# Shaping a nanobody against pheromone-binding protein 2

The target is pheromone-binding protein 2 from *Epiphyas postvittana*.

Target sequence: SQDVVKDMSLNFRKGLDACKKELNLPDTINSDFNRFWNDDHVVTNRDTGCAIMCLSSKLELVSDTGLHHGNTLEYAKQHGADDTVAQQIVDLLHSCAQAVPDLEDPCLKVLEWAKCFKAEIHKLNWAPSAEVMAAEMLAEV

Starting nanobody, numbered sequentially rather than by an antibody scheme: QLQLVESGGGLVQAGGSMRLSCAASRNIVGYYMGWHRQAPGKQRELVAKISFGGTDYADSVKGRFTISRDNTKNTVYLQMNSLKVEDTAVYYCAAIRFFGKSPYWGQGTQVTVSS

This is the structural model for those sequences.
């Protein structure tokens, strides 16, 4: 569901300034979050991986024991997912976590996790368009 | 390979305070950091852990111990206040990678609390 993924993404990034300050990350990563769902955008910046991990952890979606199933399911539901869509999103996050290479660098590992999820969401045709994401980000002021 | 080196242990009287440090060989952003301890004849147990989502403590140390991290120094600290004899143990620093299976461990530092 495109609206669910859109709303989750807009909420997910709300903590970005806090994570950038805590991790001393440059504003240059903003474009990776702005363009994340763009079909032709490839995220390679390690700093973006560190920020995604920070955001995921602050939302209590991940911990030292892995992806928190219940919290992630509820997060999807809070953004409009019914039981079926929420379960599909959580299942994709789990399967991507299992598929991620065992990279030593955890921020690069997070990037691989995020890229897997992006690809799976595109296969479902649930990725919000670049135009929709740009419009929503302007409306947030 | 991530390497962890603990320091700051030693002998302290009951009621006293001590601060342990864990220096990491690389950037600790993206690792779940924690302290564990092992008393003689006991199993190693979690004492405290820290991530971006917050801190968590074993019930036996809540209110007395504080975990913190300094990402610019790649160092994690354990401030131990109101120490008790039962806090006597080897304290180990641990790091778990995002979606990692096994922790990286330091060599440990001895803490001995005398009455």
């Amino acid at each position: 569901s495109q609206d669910v993924v859109k709303d989750m993404s807009l909420n997910f990034r709300k903590g970005l300034d806090a994570c950038k300050k805590e991790l001393n990350l440059p504003d240059t990563i903003n474009s990776d979050f702005n363009r994340f769902w763009n079909d032709d955008h490839v995220v390679t910046n390690r700093d973006t991986g560190c920020a995604i991990m920070c955001l995921s952890s602050k939302l209590e979606l991940v911990s030292d024991t892995g992806l928190h199933h219940g919290n992630t399911l509820e997060y999807a539901k809070q953004h409009g997912a019914d039981d079926t869509v929420a379960q599909q999103i959580v299942d994709l996050l789990h399967s991507c976590a299992q598929a991620v290479p065992d990279l030593e660098d955890p921020c690069l590992k997070v990037l691989e996790w995020a890229k897997c999820f992006k690809a799976e969401i595109h296969k479902l045709n649930w990725a919000p368009s670049a135009e929709v994401m740009a419009a929503e980000m302007l409306a947030e002021v | 390979q991530l390497q962890l080196v603990e320091s700051g242990g030693g002998l302290v009287q009951a009621g006293g305070s001590m601060r342990l440090s864990c220096a990491a060989s690389r950037n600790i952003v993206g690792y779940y950091m924690g302290w564990h301890r092992q008393a003689p004849g006991k199993q190693r147990e979690l004492v405290a852990k820290i991530s971006f989502g917050g801190t968590d403590y074993a019930d036996s140390v809540k209110g007395r111990f504080t975990i913190s991290r300094d990402n610019t120094k790649n160092t994690v600290y354990l401030q131990m206040n109101s120490l008790k004899v039962e806090d006597t143990a080897v304290y180990y620093c641990a790091a778990i990678r995002f979606f990692g299976k096994s922790p990286y461990w330091g060599q440990g530092t001895q803490v001995t609390v005398s009455s």

All structures and mutational effects described here are predictions from a structural model, and none has been verified by measurement.

## CDR1, CDR2 and their neighbors

Design 1 combines the binder mutations Y31→V, F52→Y and Y104→K. Predicted affinity decreases sharply. In the baseline, for now the starting nanobody, Y31 and Y104 both hydrogen-bond to target E104, while F52 lies against target E22, L23, M53, C54 and S57. The mutant cannot be placed reliably on the target, so its contacts cannot tell us which mutation is responsible.

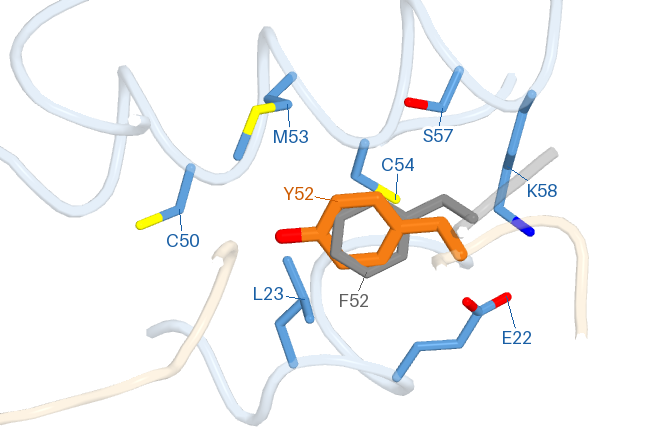
F52→Y, with the old side chain in gray, the new one in orange, and target residues including L23, M53 and S57 in blue. The close-ups each come from a single predicted structure, whose polar contacts are dashed; a bond that most other predictions lack is treated as absent in the text.

Design 2 makes a single mutation in CDR2, G53→E. Predicted binding is weaker. Like the glycine, the glutamate only grazes target S57 and E60, and placing a negative charge near E60 may be unfavorable. Elsewhere, binder R69 gains a salt bridge to target E22, but binder F98 loses its backbone hydrogen bond to target K109.

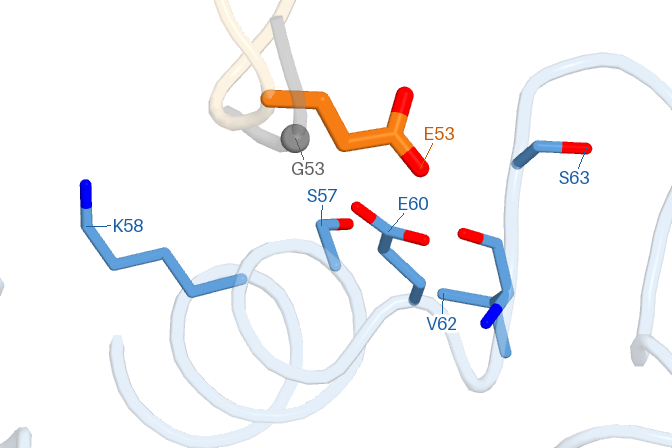
G53→E beside target S57, K58 and E60.

Design 3 introduces V29→W, G30→Y and G53→K, a set strongly disfavored by the calculation. Baseline V29 rests against target L23 and C50, and the two glycines make only glancing contact. Three larger side chains may crowd these loops, although the mutant's position is too uncertain to confirm this.

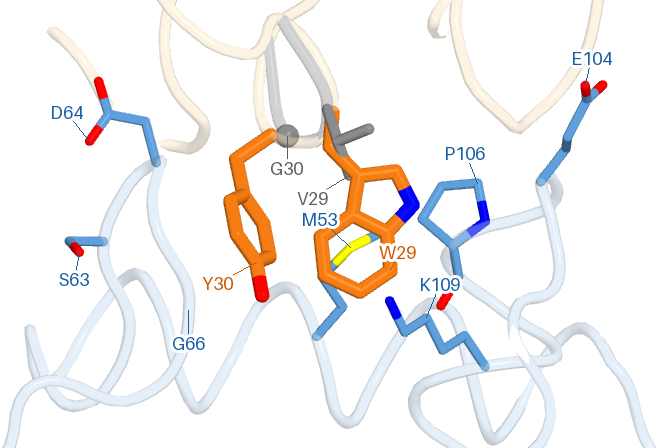
V29→W and G30→Y, with the old binder laid onto the new pose, near target M53, D64 and P106.

Design 4 pairs Y31→W in CDR1 with R97→P in CDR3. Predicted affinity is lower. The tryptophan touches target E104 and P106 but lacks the tyrosine's hydrogen bond to the E104 backbone. Proline gives up the arginine's salt bridge to target D102 and its hydrogen bond to the backbone of target L103. The salt bridge from binder K49 to target D64 also disappears. These polar losses plausibly outweigh new contacts with target R46.

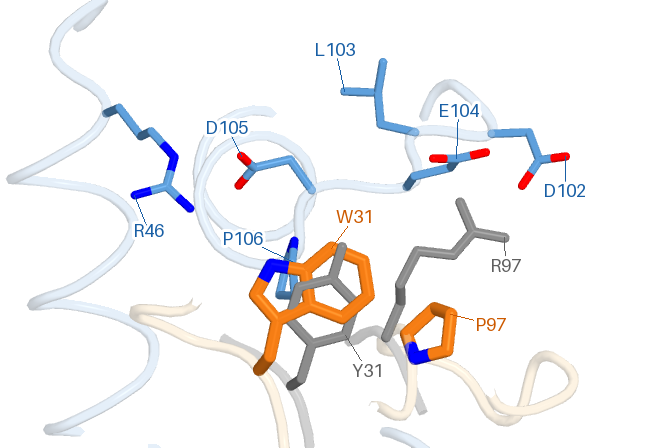
Y31→W and R97→P near target D102, L103, E104 and P106.

Design 5 carries G30→L, Y31→F and I96→Q, and is predicted to be highly deleterious. In the baseline, G30 sits loosely by target M53 and P106, I96 skims target D64, and Y31 bonds to the backbone of target E104. Losing the tyrosine hydroxyl could matter, but no dependable arrangement emerges, and the three effects cannot be separated.

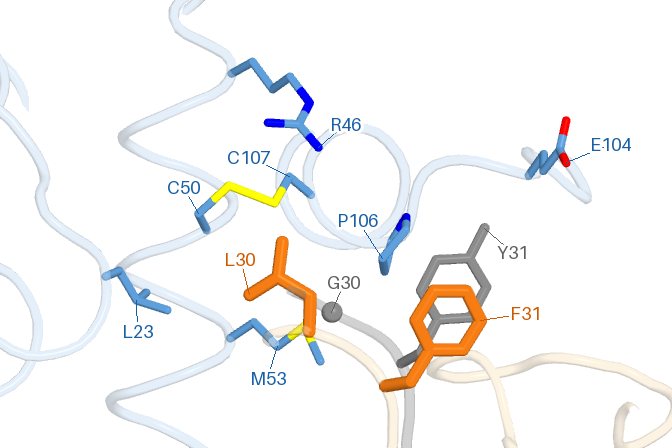
G30→L and Y31→F near target M53, E104 and P106.

Design 6 combines V29→I with G53→N. The pair is predicted to be neutral. Isoleucine keeps the valine's hydrophobic contacts with target L23 and C50, and asparagine adds a hydrogen bond to the backbone of target S57. Meanwhile, binder F98 loses its interactions with target K109 and W113, so gains and losses may cancel. Neither mutation is carried forward here.

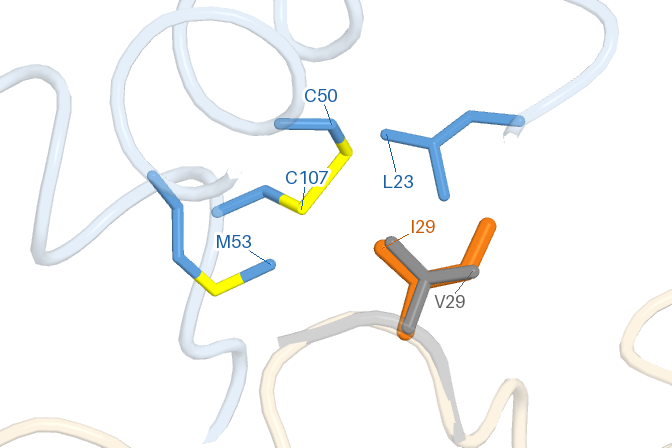
V29→I beside target L23, C50, M53 and C107.

Design 7 changes only K49→H, and predicted binding is far weaker. The lysine forms a salt bridge with target D64, whereas the histidine variant has no well-defined position on the target. Histidine is shorter and mostly uncharged at neutral pH, which suggests that this site needs the reach and positive charge of lysine.

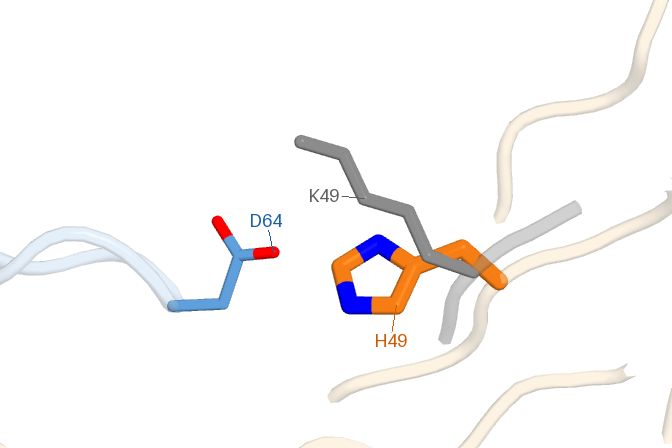
K49→H opposite target D64.

Design 8 makes G30→Y alone. Predicted affinity is essentially unchanged, and the baseline stays. Where glycine hardly reaches the target, tyrosine spreads over target L23, C50, M53, P106 and C107. However, binder V29 loses contact with target C50, and binder Y31 with target P106. The ring seems largely to take over surface that its neighbors already cover.

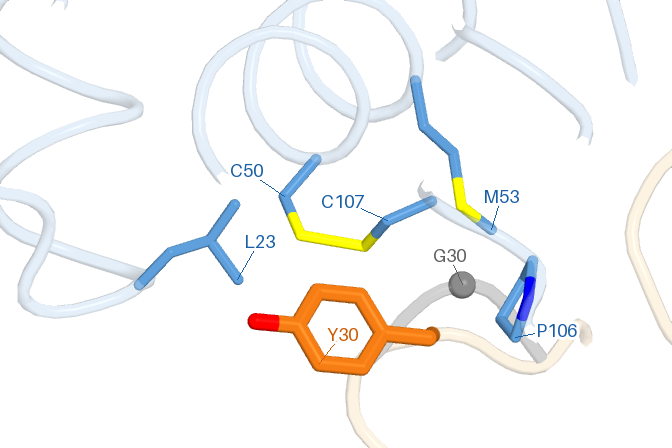
G30→Y among target L23, C50, M53, P106 and C107.

## CDR3 and the adjoining loops

Design 9 brings together V29→I, I96→N and G100→S. Predicted affinity decreases. Binder I29 keeps target L23 and C50 and also reaches C107, while binder N96 and S100, like the residues they replace, only brush the target around D64 and K109. The contacts do not explain the decrease.

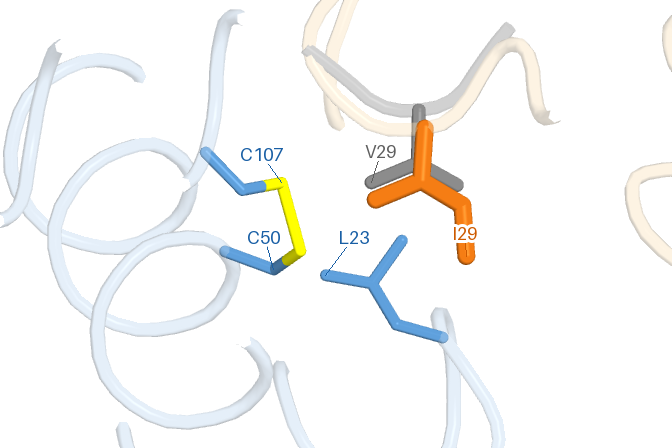
V29→I next to target L23, C50 and C107.

Design 10 pairs F52→H with R97→D. Predicted binding is about as strong as before, so the baseline is retained. Histidine keeps target M53, C54 and S57, loses E22 and L23, and bonds through its backbone to target K58. The baseline arginine pairs with target D102 but sits near the positive target K109, and aspartate forms a salt bridge with K109 instead. Either charge can apparently find a partner here.

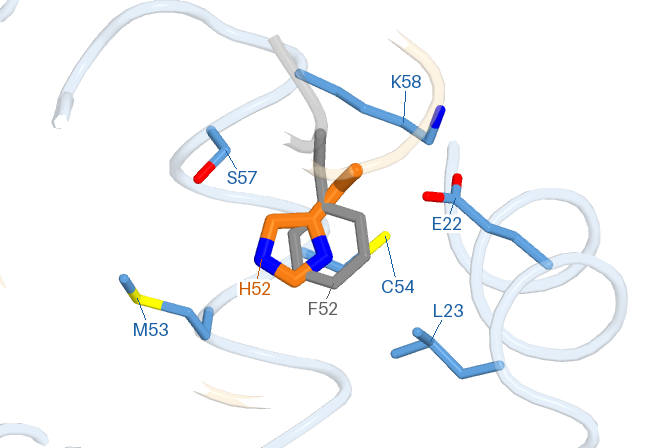
F52→H near target L23, M53, C54, S57 and K58.

Design 11 introduces F98→E and G100→Y. The calculation strongly disfavors it. Baseline F98 nestles among target M53, V62, V110 and W113, while G100 lies at the edge of target K109. The new complex is too uncertain to read. Burying a carboxylate among hydrophobic residues is probably costly, though the added tyrosine may also contribute.

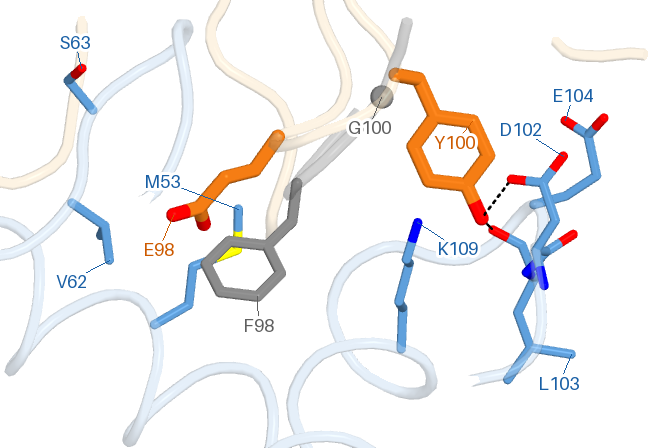
F98→E and G100→Y near target M53, V62, D102 and K109.

Design 12 changes consecutive CDR1 residues with G30→V, Y31→F and Y32→L. Predicted affinity is much lower. In the baseline, Y31 bonds to the backbone of target E104, and Y32 covers target M53, S63 and D64. The mutant finds no reliable placement. Lost hydroxyls, a lost ring and reduced flexibility at binder position 30 are all possible causes.

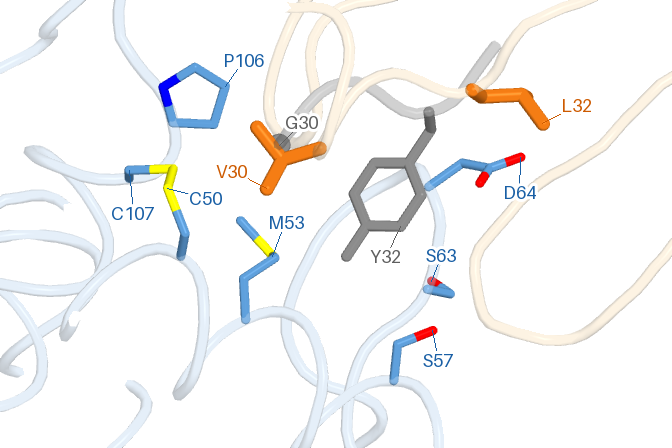
G30→V and Y32→L near target M53, S63, D64 and P106.

Design 13 makes F98→L and F99→M, which together are predicted to be deleterious. Leucine touches target G66 and W113 but misses the phenylalanine's contacts with M53, V62 and V110. Methionine retains target A97 and W113 while losing G66 and L67. The salt bridge from binder K49 to target D64 is lost too. Replacing both rings may leave this hydrophobic region less well filled.

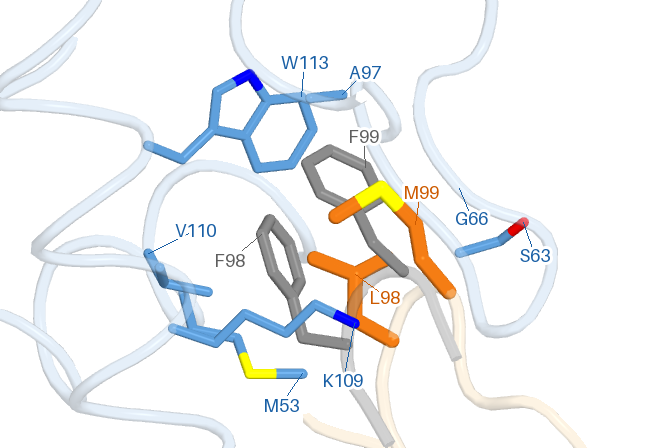
F98→L and F99→M among target G66, A97, V110 and W113.

Design 14 pairs F98→L with Y104→R. Predicted affinity increases greatly, and this design becomes the baseline. With binder F99 still present, the leucine contacts target M53, V62, G66 and V110 and preserves the backbone hydrogen bond to target K109. Arginine replaces the tyrosine's hydrogen bond to target E104 with a salt bridge, a plausible match for this acidic loop. Neither mutation appears alone, so the gain belongs to the pair.

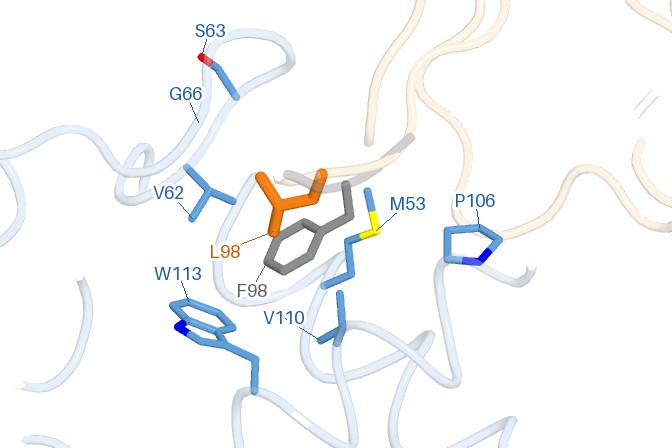
F98→L among target M53, V62, G66, V110 and W113.

## The three CDRs and the interface rim

Design 15 adds Y31→H, Y32→H and F52→L to the new baseline. Predicted binding is much weaker. The original rings cover a broad area: binder Y31 meets target P106, binder Y32 meets target M53, S63 and D64, and binder F52 meets target L23, M53, C54 and S57. Smaller side chains may fail to span it, but the mutant's placement is unresolved.

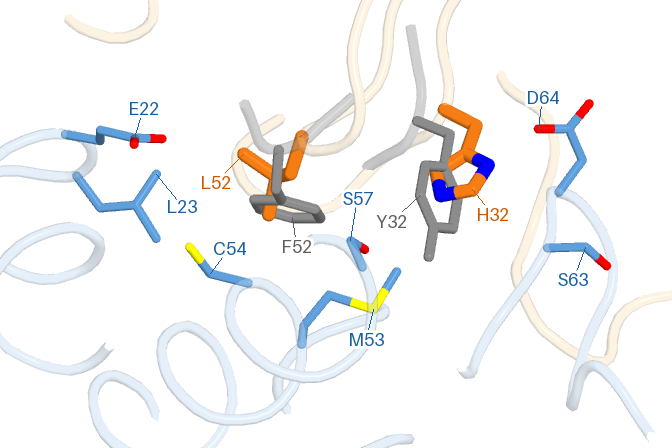
F52→L and Y32→H near target L23, M53, S57 and D64.

Design 16 combines G53→E with R97→H, and predicted affinity decreases steeply. Baseline G53 bonds through its backbone to target E22, and R97 engages target D102, L103, E104 and P106. No trustworthy contacts are available for the mutant. The glutamate is already disfavored alone in design 2, and histidine may add to the cost by giving up the salt bridge to target D102.

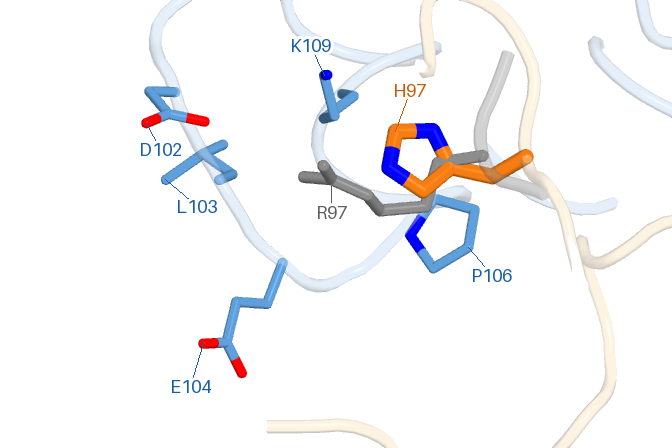
R97→H beside target D102, L103, E104, P106 and K109.

Design 17 carries V29→I, G53→N and G100→S. Predicted affinity is higher, and all three mutations enter the baseline. Isoleucine touches target C50 but loses L23, asparagine rests on target S57 in place of the glycine's bond to E22, and serine only skims target K109. Elsewhere, binder R26 gains a salt bridge to target D105, and binder Y31 a hydrogen bond to target E104, so the benefit may be indirect. These mutations also occur in the neutral design 6 or the disfavored design 9, which suggests that context matters.

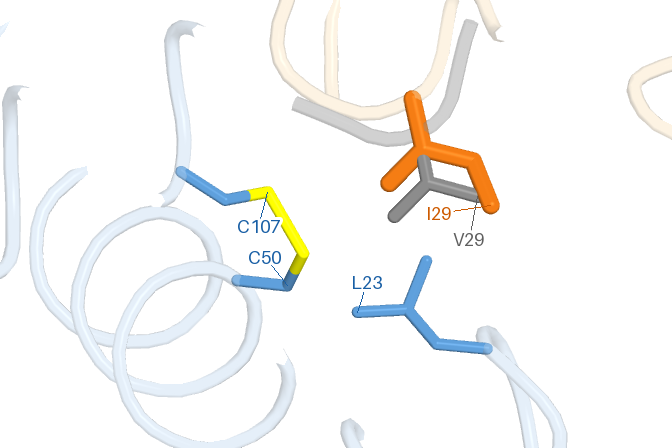
V29→I with target L23, C50 and C107.

Design 18 introduces M33→N and S102→N. The pair is predicted to be neutral and is not kept. Neither binder position makes a lasting contact with the target before or after mutation, which is consistent with the lack of effect.

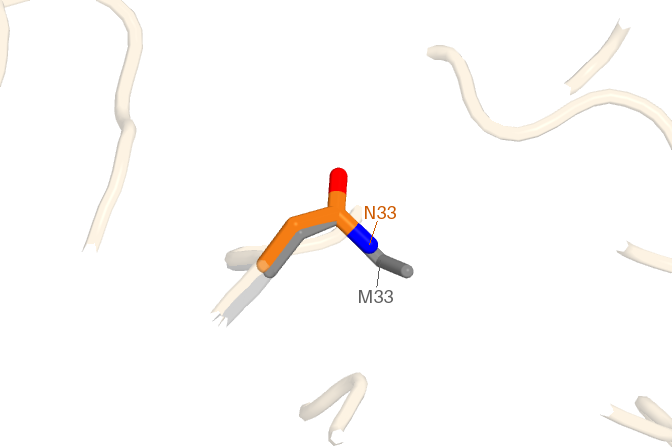
M33→N, with no target residue close enough to be drawn.

Design 19 makes the single mutation I96→G. It is slightly favored by the calculation and becomes the baseline. Glycine gives up the isoleucine's contact with target D64, but binder S100 now hydrogen-bonds to target D102 and K109. Binder Y32 also trades a hydrogen bond to target S57 for one to the backbone of S63. Removing the branched side chain may let CDR3 settle a little more closely against the target.

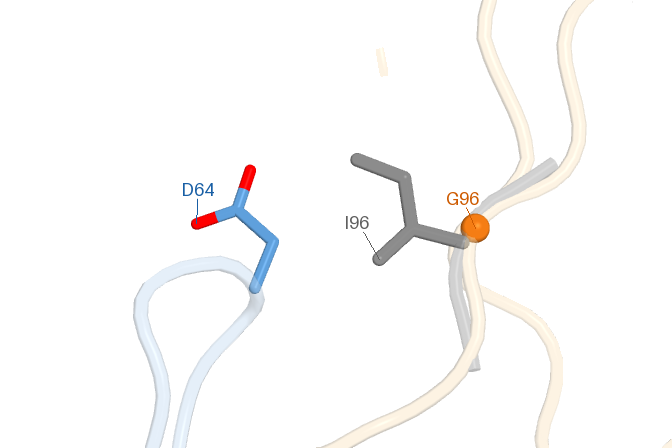
I96→G beside target D64.

## The whole interface

Design 19 is the best overall, with much higher predicted affinity than the starting nanobody. It carries V29→I, G53→N, I96→G, F98→L, G100→S and Y104→R, and its interface is modelled with confidence.

Final sequence: QLQLVESGGGLVQAGGSMRLSCAASRNIIGYYMGWHRQAPGKQRELVAKISFNGTDYADSVKGRFTISRDNTKNTVYLQMNSLKVEDTAVYYCAAGRLFSKSPRWGQGTQVTVSS

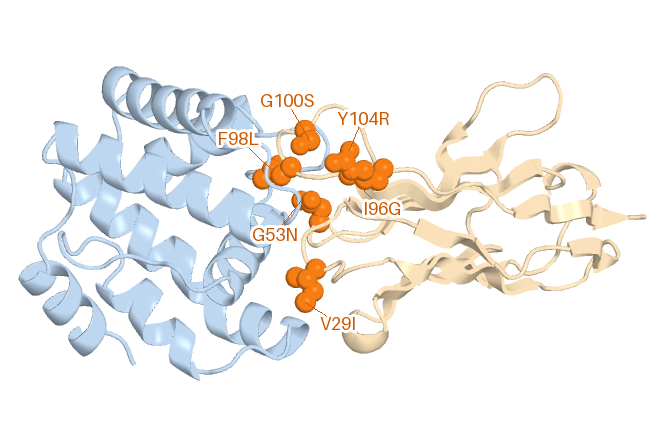
The whole final complex, with the target in pale blue, the binder in pale orange, and side chains that differ from the start as orange spheres.

The predictions favor hydrophobic coverage of two regions. In one, an aliphatic binder residue at position 29 meets target L23 and C50, and a ring at position 52 covers target M53, C54 and S57, with binder Y32 also resting on M53. In the other, binder L98 contacts target V62 and G66, while binder F99 reaches target L67, A97 and W113.

Around these regions, the predictions favor positive side chains facing the target's acids: binder K49 with target D64, binder R97 with target D102, and binder R104 with target E104. The evidence is most direct for K49, whereas position 97 also tolerates aspartate in one combination. Binder Y31, N53 and S100 supply hydrogen bonds, and glycine at position 96 has a slight advantage.

The calculations argue against histidine at binder position 49 and glutamate at position 53. Less directly, because the mutations come in groups, they also disfavor an acid at position 98, proline at position 97, and replacing Y31, Y32 or F99. The favored binder keeps those aromatic residues and its salt bridges, with small polar side chains at the rim.